The target is DNA primase large subunit PriL from Thermoplasma acidophilum.

Target sequence: MILPDRKQILDRELIRRIADTTISGSGHSDGLSEYASIRKAAFAFVESAVLGDQAYSPIENAELAFIVWILAALDENIITARTIIKARDTVEKQLRLVEHYEDLEEFGSRLGIEISVFGEQIGKDHLYRIGVADFATYASRVTGSKYRLSNQIVREGYVYVDEDVMAKVLREAFVSFMFDTLDQIRKEDAIETIKSVLDDLEKIRESYRKAHNVRMIAGKGDASMFPPCMKEIIKNLESGVNVSHMGRLALASFLHKAGYSEDEIVPYFRNAPDFDENITRYQIKHISGEISGTEYTPPKCETMRSNHLCYMDDDPLCHREWMKHPLTYYEVKRRNRKIR

Starting nanobody, numbered sequentially along its chain: QLQLQESGPGLVKPSETLSLTCTVSGGSISEGGYYWGWIRQPPGKGLEWIGHIYYSGRTYYNPSLKNRVTISVDTSKNQFSLKLSSVTAADTAVYYCARETYLGSFDYRGQGTLVTVSS

The two are predicted to dock like this:
């Protein structure tokens, strides 16, 4: 299990030793062979995140430490985000598999979170207790009504939660830990420290470029006619900014209804930090009704607004009283162009 | 509740530097896991991401604007700022400051401020 250790991650001499290790040809296991294995696993983890591989990839503290220095040396926002999301998901899975609750308390303590395993006093499923301030900070980052403070059992400054809520809170705290720790490493220092493996860094950049080389917006209905909400989602995806599940559903269903094929829709998502082509294609098939039998429509404007996806601002068409749906916007724009 | 407010001149002359400040209240910009960003909307166009900053000072910029943009942060004042150099009429827009989650969503945004580039 990963037990976060900022001191170990920031140990520049340990990182240099891992980077500089040569592979033994003898097959004998020693500290040098272990460091080569750690380095190989760290690079494999980053590459799998870049390629959108969702397979569970167990890593230990030493691999995590080297991954952070790889990310610092690369200094690529999209690669960083994808790798940290993959690490977050790895940690969440490990947290759900922990057999000893002392390890959960140690994990929380290393992240500065007051969490304890608590005997059954409030239903059998609520074995965990988190300080209200920590819950409020990190649960706010998790989508869903289950994770809102108003839906929790709160007593005497503590929130009483089940395993699912506990794991989600701790994983979000782990994300903050990763960004804060990464931020303490200057790019120049990272490059110098792992300079013996800079060729392997360039292989990561190459893999990213090949997999995501094209920010292809295949405009069949002319993307200039898209509503501002869809244009903003597209711009965020192109910039490597992560887009919420609702935003991705909205865009995919909009493009499908606008007449875009699966092959034309997939490129819109390739720059997303957590992109997985197989999952994306499955989700598009589900939205189209190919798998589910139920074709999805994009959310209406009211739902887009409530999910913070509406960017109507001063757009004259968006402000018309009858304009209530992104597809209506698109149809009006298309009809007006064809008439001219 | 977290609130963001843009401030700065509404009129900037061509070739000069546009300068805006965002003041954050009801929360701290030193909270890990968030980026503090600037977005704009030119007349008749969609929102354009300008860039963002982590509270430590690490910045990320839209490649199309990278050479003209500087984003900075002052954690002691709970503020962050935008400077856009060598402006032209094309930089006339409503400018928004925003909090960006690590997943790329904007969960809080200011009301926006119109900046006009004109002689």
């Amino acid at each position: 299990m990963i037990l976060p250790d900022r001191k170990q991650i920031l140990d520049r001499e340990l990182i240099r030793r891992i980077a500089d290790t040569t592979i033994s040809g003898s097959g004998h296991s020693d500290g040098l062979s272990e460091y080569a294995s750690i380095r190989k696993a760290a690079f494999a983890f980053v590459e799998s995140a870049v390629l959108g591989d969702q397979a569970y990839s167990p890593i230990e503290n030493a691999e995590l430490a080297f991954i952070v220095w790889i990310l610092a040396a690369l200094d690529e926002n999209i690669i960083t985000a994808r790798t940290i999301i993959k690490a977050r998901d790895t940690v969440e899975k490990q947290l759900r598999l922990v057999e000893h609750y002392e390890d959960l308390e140690e994990f929380g303590s290393r992240l500065g979170i007051e969490i304890s395993v608590f005997g059954e006093q409030i239903g059998k499923d609520h074995l965990y207790r988190i300080g209200v301030a920590d819950f409020a900070t990190y649960a706010s980052r998790v989508t869903g009504s289950k994770y809102r403070l108003s839906n929790q059992i709160v007593r005497e400054g503590y929130v009483y939660v089940d395993e699912d809520v506990m794991a989600k809170v701790l994983r979000e705290a782990f994300v903050s830990f990763m960004f804060d720790t990464l931020d303490q490493i200057r790019k120049e220092d990272a490059i110098e420290t792992i300079k013996s493996v800079l060729d392997d860094l360039e292989k990561i950049r190459e893999s990213y470029r090949k997999a995501h080389n094209v920010r292809m917006i295949a405009g069949k209905g002319d993307a200039s006619m898209f509503p501002p909400c869809m244009k903003e989602i597209i711009k965020n995806l192109e910039s490597g900014v992560n887009v919420s599940h609702m935003g991705r559903l909205a865009l995919a269903s909009f493009l499908h209804k606008a007449g875009y094929s699966e092959d034309e829709i997939v490129p819109y998502f390739r720059n997303a930090p957590d992109f997985d082509e197989n999952i994306t294609r499955y989700q598009i098939k589900h939205i189209s009704g190919e798998i589910s039998g139920t074709e999805y429509t994009p959310p209406k404007c009211e739902t887009m607004r409530s999910n913070h996806l509406c960017y109507m601002d001063d757009d004259p068409l968006c402000h018309r009283e009858w304009m209530k749906h992104p597809l209506t916007y698109y149809e009006v724009k298309r009809r007006n162009r064809k008439i001219r | 509740q977290l609130q963001l407010q843009e401030s700065g001149p509404g009129l900037v002359k061509p070739s000069e530097t546009l300068s805006l400040t965002c003041t954050v209240s009801g929360g701290s910009i030193s909270e890990g896991g968030y980026y503090w960003g600037w977005i704009r909307q030119p007349p008749g166009k969609g929102l354009e991401w300008i860039g963002h900053i982590y509270y430590s000072g690490r910045t990320y910029y839209n490649p199309s604007l990278k050479n003209r943009v500087t984003i900075s942060v002052d954690t002691s004042k709970n503020q962050f700022s935008l400077k856009l150099s060598s402006v032209t009429a094309a930089d006339t827009a409503v400018y928004y400051c925003a909090r960006e989650t690590y997943l790329g969503s904007f969960d809080y945004r200011g009301q926006g401020t119109l900046v006009t580039v004109s002689s």

Every structure and outcome here is a computed view of the interface, not a laboratory measurement.

## Step 1: Positions 31, 66 and 101

True or false: Glu31Ser + Lys66Glu + Thr101Ile is predicted to bind less tightly than the starting design? False; they fare equally poorly.

The substitutions remove a negative charge from CDR1, reverse a framework charge and make CDR3 more hydrophobic. Neither design docks convincingly, so there are no reliable contacts to compare. The start remains the baseline, the best design so far.

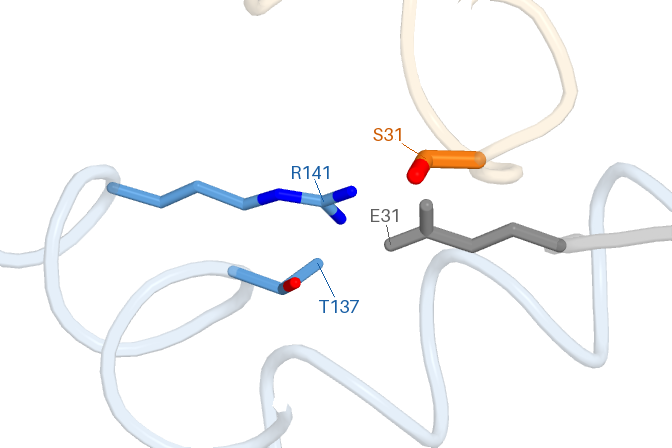
Glu31Ser is shown with target Thr137 and Arg141, with the old side chain gray, the new one orange and target residues blue. The close-ups each come from a single predicted structure, whose polar contacts are dashed; the text counts only contacts that most of the models share.

## Step 2: Positions 31, 60 and 66

Is Glu31Ser + Tyr60Arg + Lys66Glu neutral for predicted binding? No, it is highly beneficial, and this becomes the baseline.

The binder now settles into a definite position. Its Arg60, in CDR2, forms a salt bridge with target Asp75, which tyrosine could not, and hydrogen-bonds to target Asn77. Binder Ser31 only grazes target Arg141, and binder Glu66 makes no lasting contact. Arg60 is the likeliest cause, although this variant also differs from step 1 in keeping Thr101.

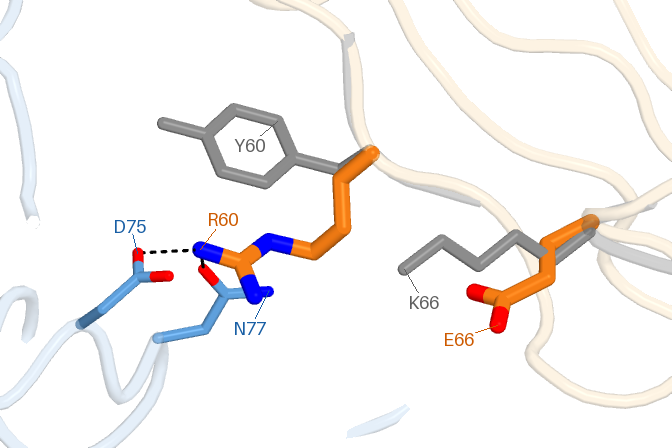
Tyr60Arg + Lys66Glu is shown with target Asp75 and Asn77, the old binder overlaid on the new pose.

## Step 3: Positions 32 and 103

You need a binder at least as good as the baseline: does Gly32Tyr + Leu103His clear that bar? No, it is predicted to fall far short.

In the baseline, the backbone of binder Gly32 hydrogen-bonds to target Arg141 and Ser176, while binder Leu103 rests against target Ile85 and Asp274. The variant has no reliable placement. A bulky ring may crowd CDR1's close approach, or polar histidine may suit target Ile85 poorly.

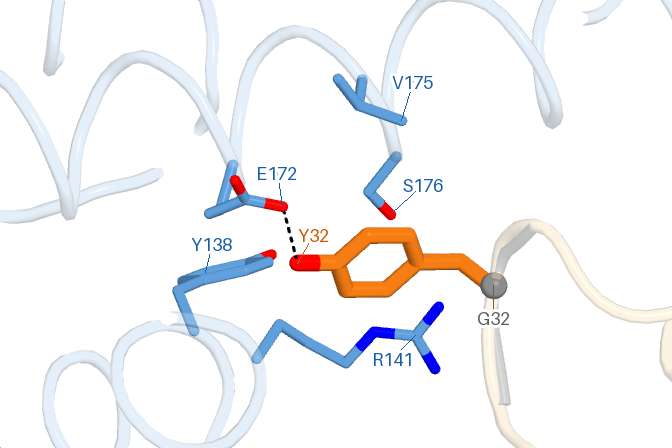
Gly32Tyr is overlaid beside target Tyr138, Arg141, Glu172, Val175 and Ser176.

## Step 4: Positions 105 and 108

Is predicted binding diminished by Ser105Tyr + Tyr108His? Probably, yes, so the baseline stays.

Neither CDR3 position held the target before. Binder Tyr105 now meets target Tyr296, while binder His108 stays free. The binder shifts, gaining framework contacts with target Ile291, but its Arg58 and Leu103 lose their packing against target Asp183 and Ile85, respectively. Those losses may outweigh the gains.

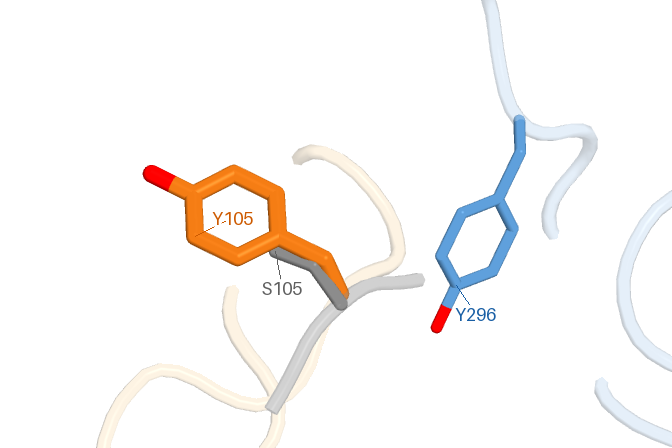
Ser105Tyr is overlaid beside target Tyr296.

## Step 5: Positions 55, 62 and 105

Does Tyr55His + Asn62Lys + Ser105Tyr weaken the modelled interaction? Yes, it does, and the substitutions are dropped.

Binder His55 keeps tyrosine's hydrogen bond to target Asp180 but loses its packing, and position 62 remains unengaged. In a shifted pose, the formerly free position 105 lies along target residues Arg270 to Phe275. Binder Arg58 again stops packing against target Asp183, suggesting that a new patch need not repay disturbing an existing one.

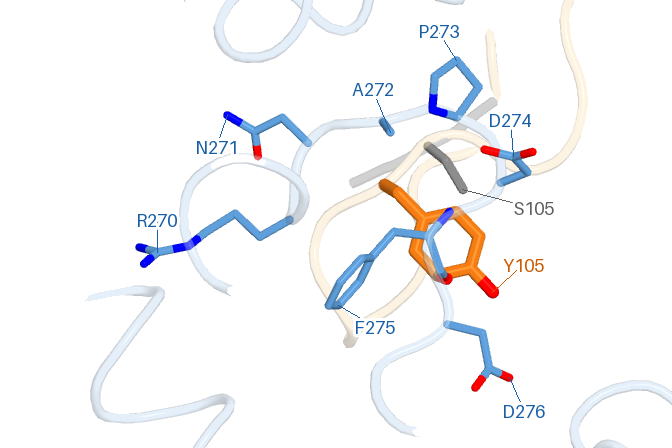
Ser105Tyr is shown with target residues Arg270 through Asp276.

## Step 6: Positions 103 and 108

If Leu103Met + Tyr108Ser were built, would it beat the baseline? Probably not; they are predicted to be about even, and the baseline stays.

Binder Met103 keeps leucine's hydrophobic contact with target Ile85 but not the contact with Asp274. Position 108 still holds nothing. A shift brings the framework against target His245 and Tyr296, without evident net benefit.

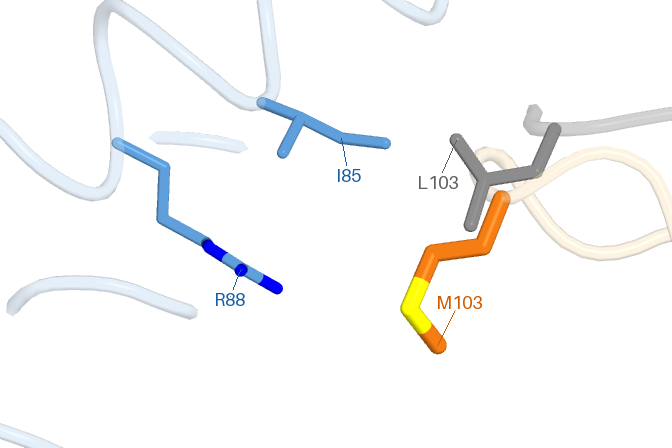
Leu103Met is overlaid beside target Ile85 and Arg88.

## Step 7: Positions 103 and 106

True or false: Leu103Met + Phe106Tyr is expected to bind less tightly than the baseline? False; predicted binding is tighter, and both substitutions carry forward.

Binder Met103 only brushes target Ile85 and Arg88, and binder Tyr106 gives up phenylalanine's contact with target Asn242. Elsewhere, binder Tyr54 gains a hydrogen bond to the backbone of target Asp180. That may help, but contacts at the substituted positions do not explain the improvement.

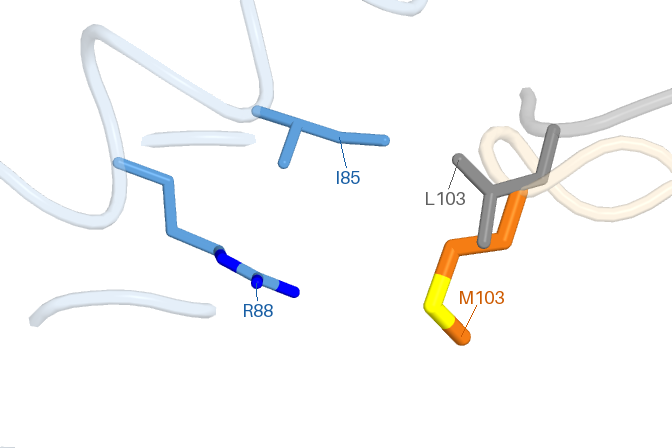
Leu103Met is overlaid in this variant's pose, with target Ile85 and Arg88.

## Step 8: Positions 62, 105, 106 and 108

Is Asn62Lys + Ser105Trp + Tyr106Phe + Tyr108Ser neutral for computed binding? Yes, roughly neutral, so the baseline stays.

None of these positions engaged the target before. In a different pose, binder Trp105 lies against target Arg248, Leu249, Ala252, Gln283 and Ile287, and binder Phe106 against target Ile279, Tyr282 and Gln283. Positions 62 and 108 stay free. The rings apparently trade one arrangement for a comparable one.

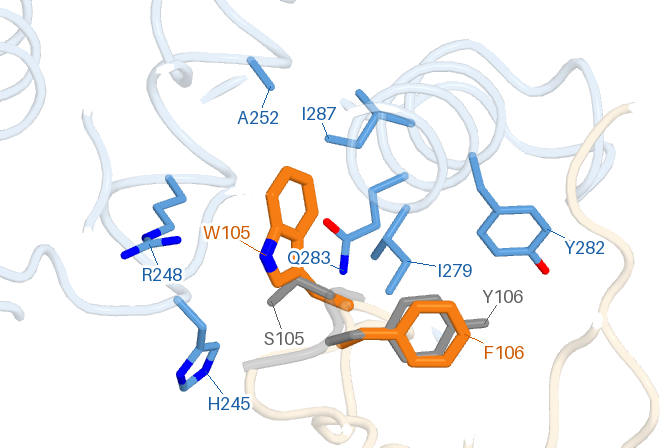
Ser105Trp + Tyr106Phe is overlaid among target His245, Arg248, Ala252, Ile279, Tyr282, Gln283 and Ile287.

## Step 9: Positions 55, 105 and 108

Does Tyr55His + Ser105Trp + Tyr108Lys meet the bar set by the baseline? Yes, it roughly matches it in prediction, without replacing it.

Binder Trp105 reaches the target patch around Leu249, which serine left untouched. Binder His55 keeps only the hydrogen bond to target Asp180, and position 108 stays free. As the pose shifts, the framework picks up target Asn278, but binder Tyr35, Arg60 and Tyr102 lose contacts with target Phe179, Asn77 and Arg88, respectively. Gains and losses seem to cancel.

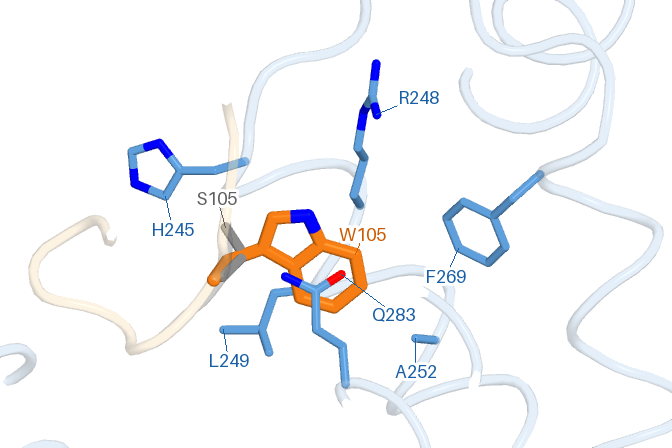
Ser105Trp is overlaid among target His245, Arg248, Leu249, Ala252, Phe269 and Gln283.

## Step 10: Positions 62 and 106

Is modelled binding diminished in the Asn62Lys + Tyr106Phe variant? Yes, diminished, and neither substitution is kept.

Position 62 still makes no lasting contact. Binder Phe106, lacking tyrosine's hydroxyl, returns to target Asn242 as the pose shifts, and the neighboring CDR3 backbone hydrogen-bonds there too. These added contacts do not explain the decline.

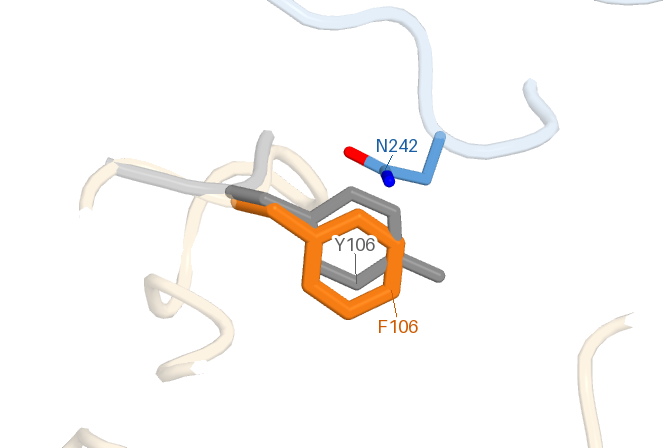
Tyr106Phe is overlaid beside target Asn242.

## Step 11: Positions 55, 104 and 106

Does Tyr55His + Gly104Ser + Tyr106Phe weaken the predicted interaction? Yes, greatly, and the baseline stands.

Previously free, binder positions 104 and 106 now meet target Val241 and skim Ser244, respectively. Binder His55 bonds to target Asp180 without tyrosine's packing. The pose shifts, and binder Tyr35, Arg58 and Arg60 lose contacts with target Phe179, Ile185 and Asn77. Replacing flexible glycine may reshape CDR3, but that substitution is never tested alone.

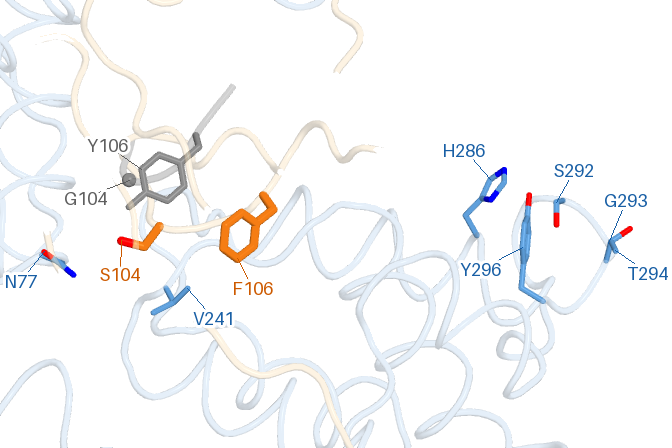
Gly104Ser + Tyr106Phe is shown with target residues including Asn77, Val241, His286 and Tyr296.

## Step 12: Positions 103, 105 and 106

Would Met103Leu + Ser105His + Tyr106Phe, once built, beat the baseline? Probably not; it is predicted to fall short and is set aside.

Binder Leu103 sits more fully against target Ile85 than methionine did, while positions 105 and 106 remain unengaged. The pose shifts, but the contacts offer no clear reason for the loss.

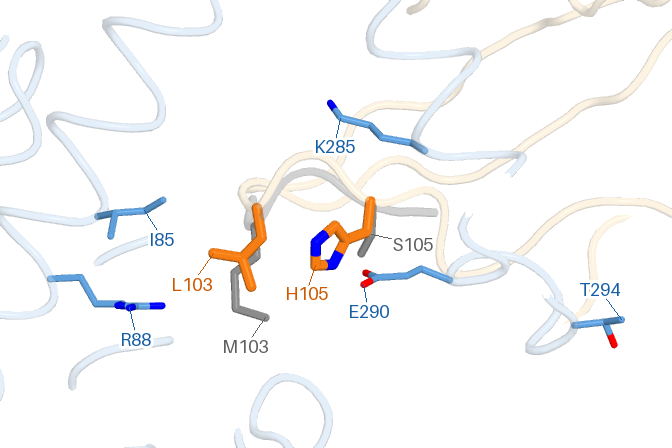
Met103Leu + Ser105His is shown with target Ile85, Arg88, Lys285, Glu290 and Thr294.

## Step 13: Positions 55, 103 and 105

True or false: Tyr55His + Met103Leu + Ser105Trp loosens predicted binding? False; it tightens slightly, making this the baseline.

The binder adopts a different pose. Its position 103 leaves the edge of target Ile85 and Arg88 for His245, Met246 and Leu249. Binder Trp105, unlike serine, covers target His245, Arg248, Leu249, Ala252 and Gln283, and binder His55 retains the hydrogen bond to target Asp180. Leucine and the broad indole ring plausibly share this partly hydrophobic helical surface. Step 9 also had His55 and Trp105 and only tied, but it differs at both 103 and 108, so leucine cannot take sole credit.

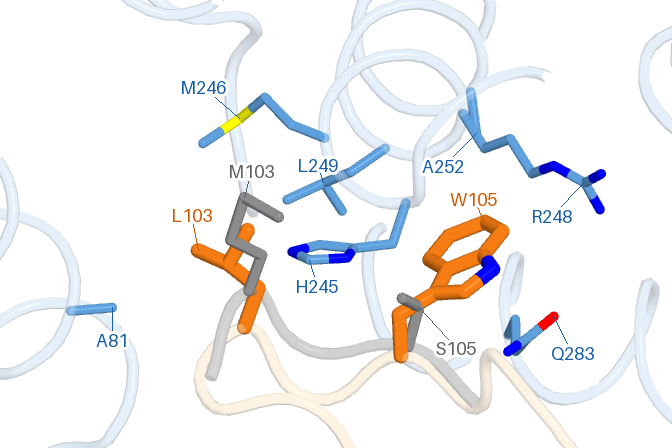
Met103Leu + Ser105Trp is overlaid among target Ala81, His245, Met246, Arg248, Leu249, Ala252 and Gln283.

## Step 14: Positions 106 and 108

Is Tyr106Phe + Tyr108His neutral as far as predicted binding goes? Yes, essentially, and the baseline stays.

In this pose, either ring at binder position 106 rests on target Tyr282 and Gln283, with a backbone hydrogen bond to the latter. Phenylalanine also reaches target Ile279, and position 108 stays free. The hydroxyl at 106 appears dispensable here.

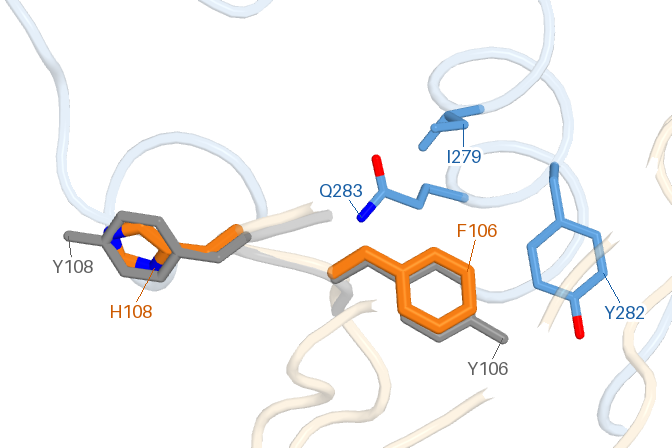
Tyr106Phe + Tyr108His is shown with target Ile279, Tyr282 and Gln283.

## What the predictions favor

The best design comes from step 13 and is predicted to bind far better than the start, with a confidently modelled interface. It carries Glu31Ser + Tyr55His + Tyr60Arg + Lys66Glu + Ser105Trp + Phe106Tyr.

Final sequence: QLQLQESGPGLVKPSETLSLTCTVSGGSISSGGYYWGWIRQPPGKGLEWIGHIYHSGRTRYNPSLENRVTISVDTSKNQFSLKLSSVTAADTAVYYCARETYLGWYDYRGQGTLVTVSS

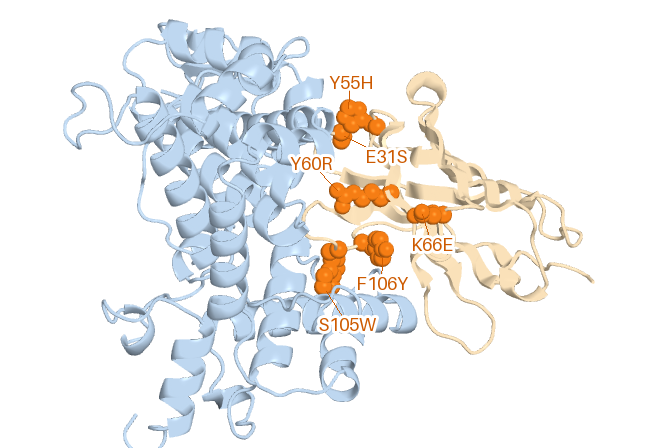
The final complex is shown with the target pale blue, the binder pale orange and side chains that differ from the start as orange spheres.

In CDR2, the predictions favor positive charges and hydrogen bonding against the target's acidic residues. Binder Arg60 and Arg58 pair with target Asp75 and Asp183, while binder Tyr54, His55 and Ser56 bond to target Asp180 or Asp183. In CDR1, Gly32 brings its backbone to target Arg141 and Ser176.

In CDR3, they favor hydrophobic and aromatic side chains: Tyr102 against target Ile85 and Phe179, Leu103 and Trp105 around target Leu249, and a ring at 106 against target Tyr282. The binder's framework contributes too, with Leu47 on target Ile279 and Arg109 pairing with target Asp276. Binder positions 62, 66 and 108 show no lasting contacts.

The predictions argue against replacing binder Gly32 or Gly104, and against tyrosine at 105, although each was tried only alongside other substitutions. They also suggest caution with new contacts gained at the expense of CDR2's hold on the target.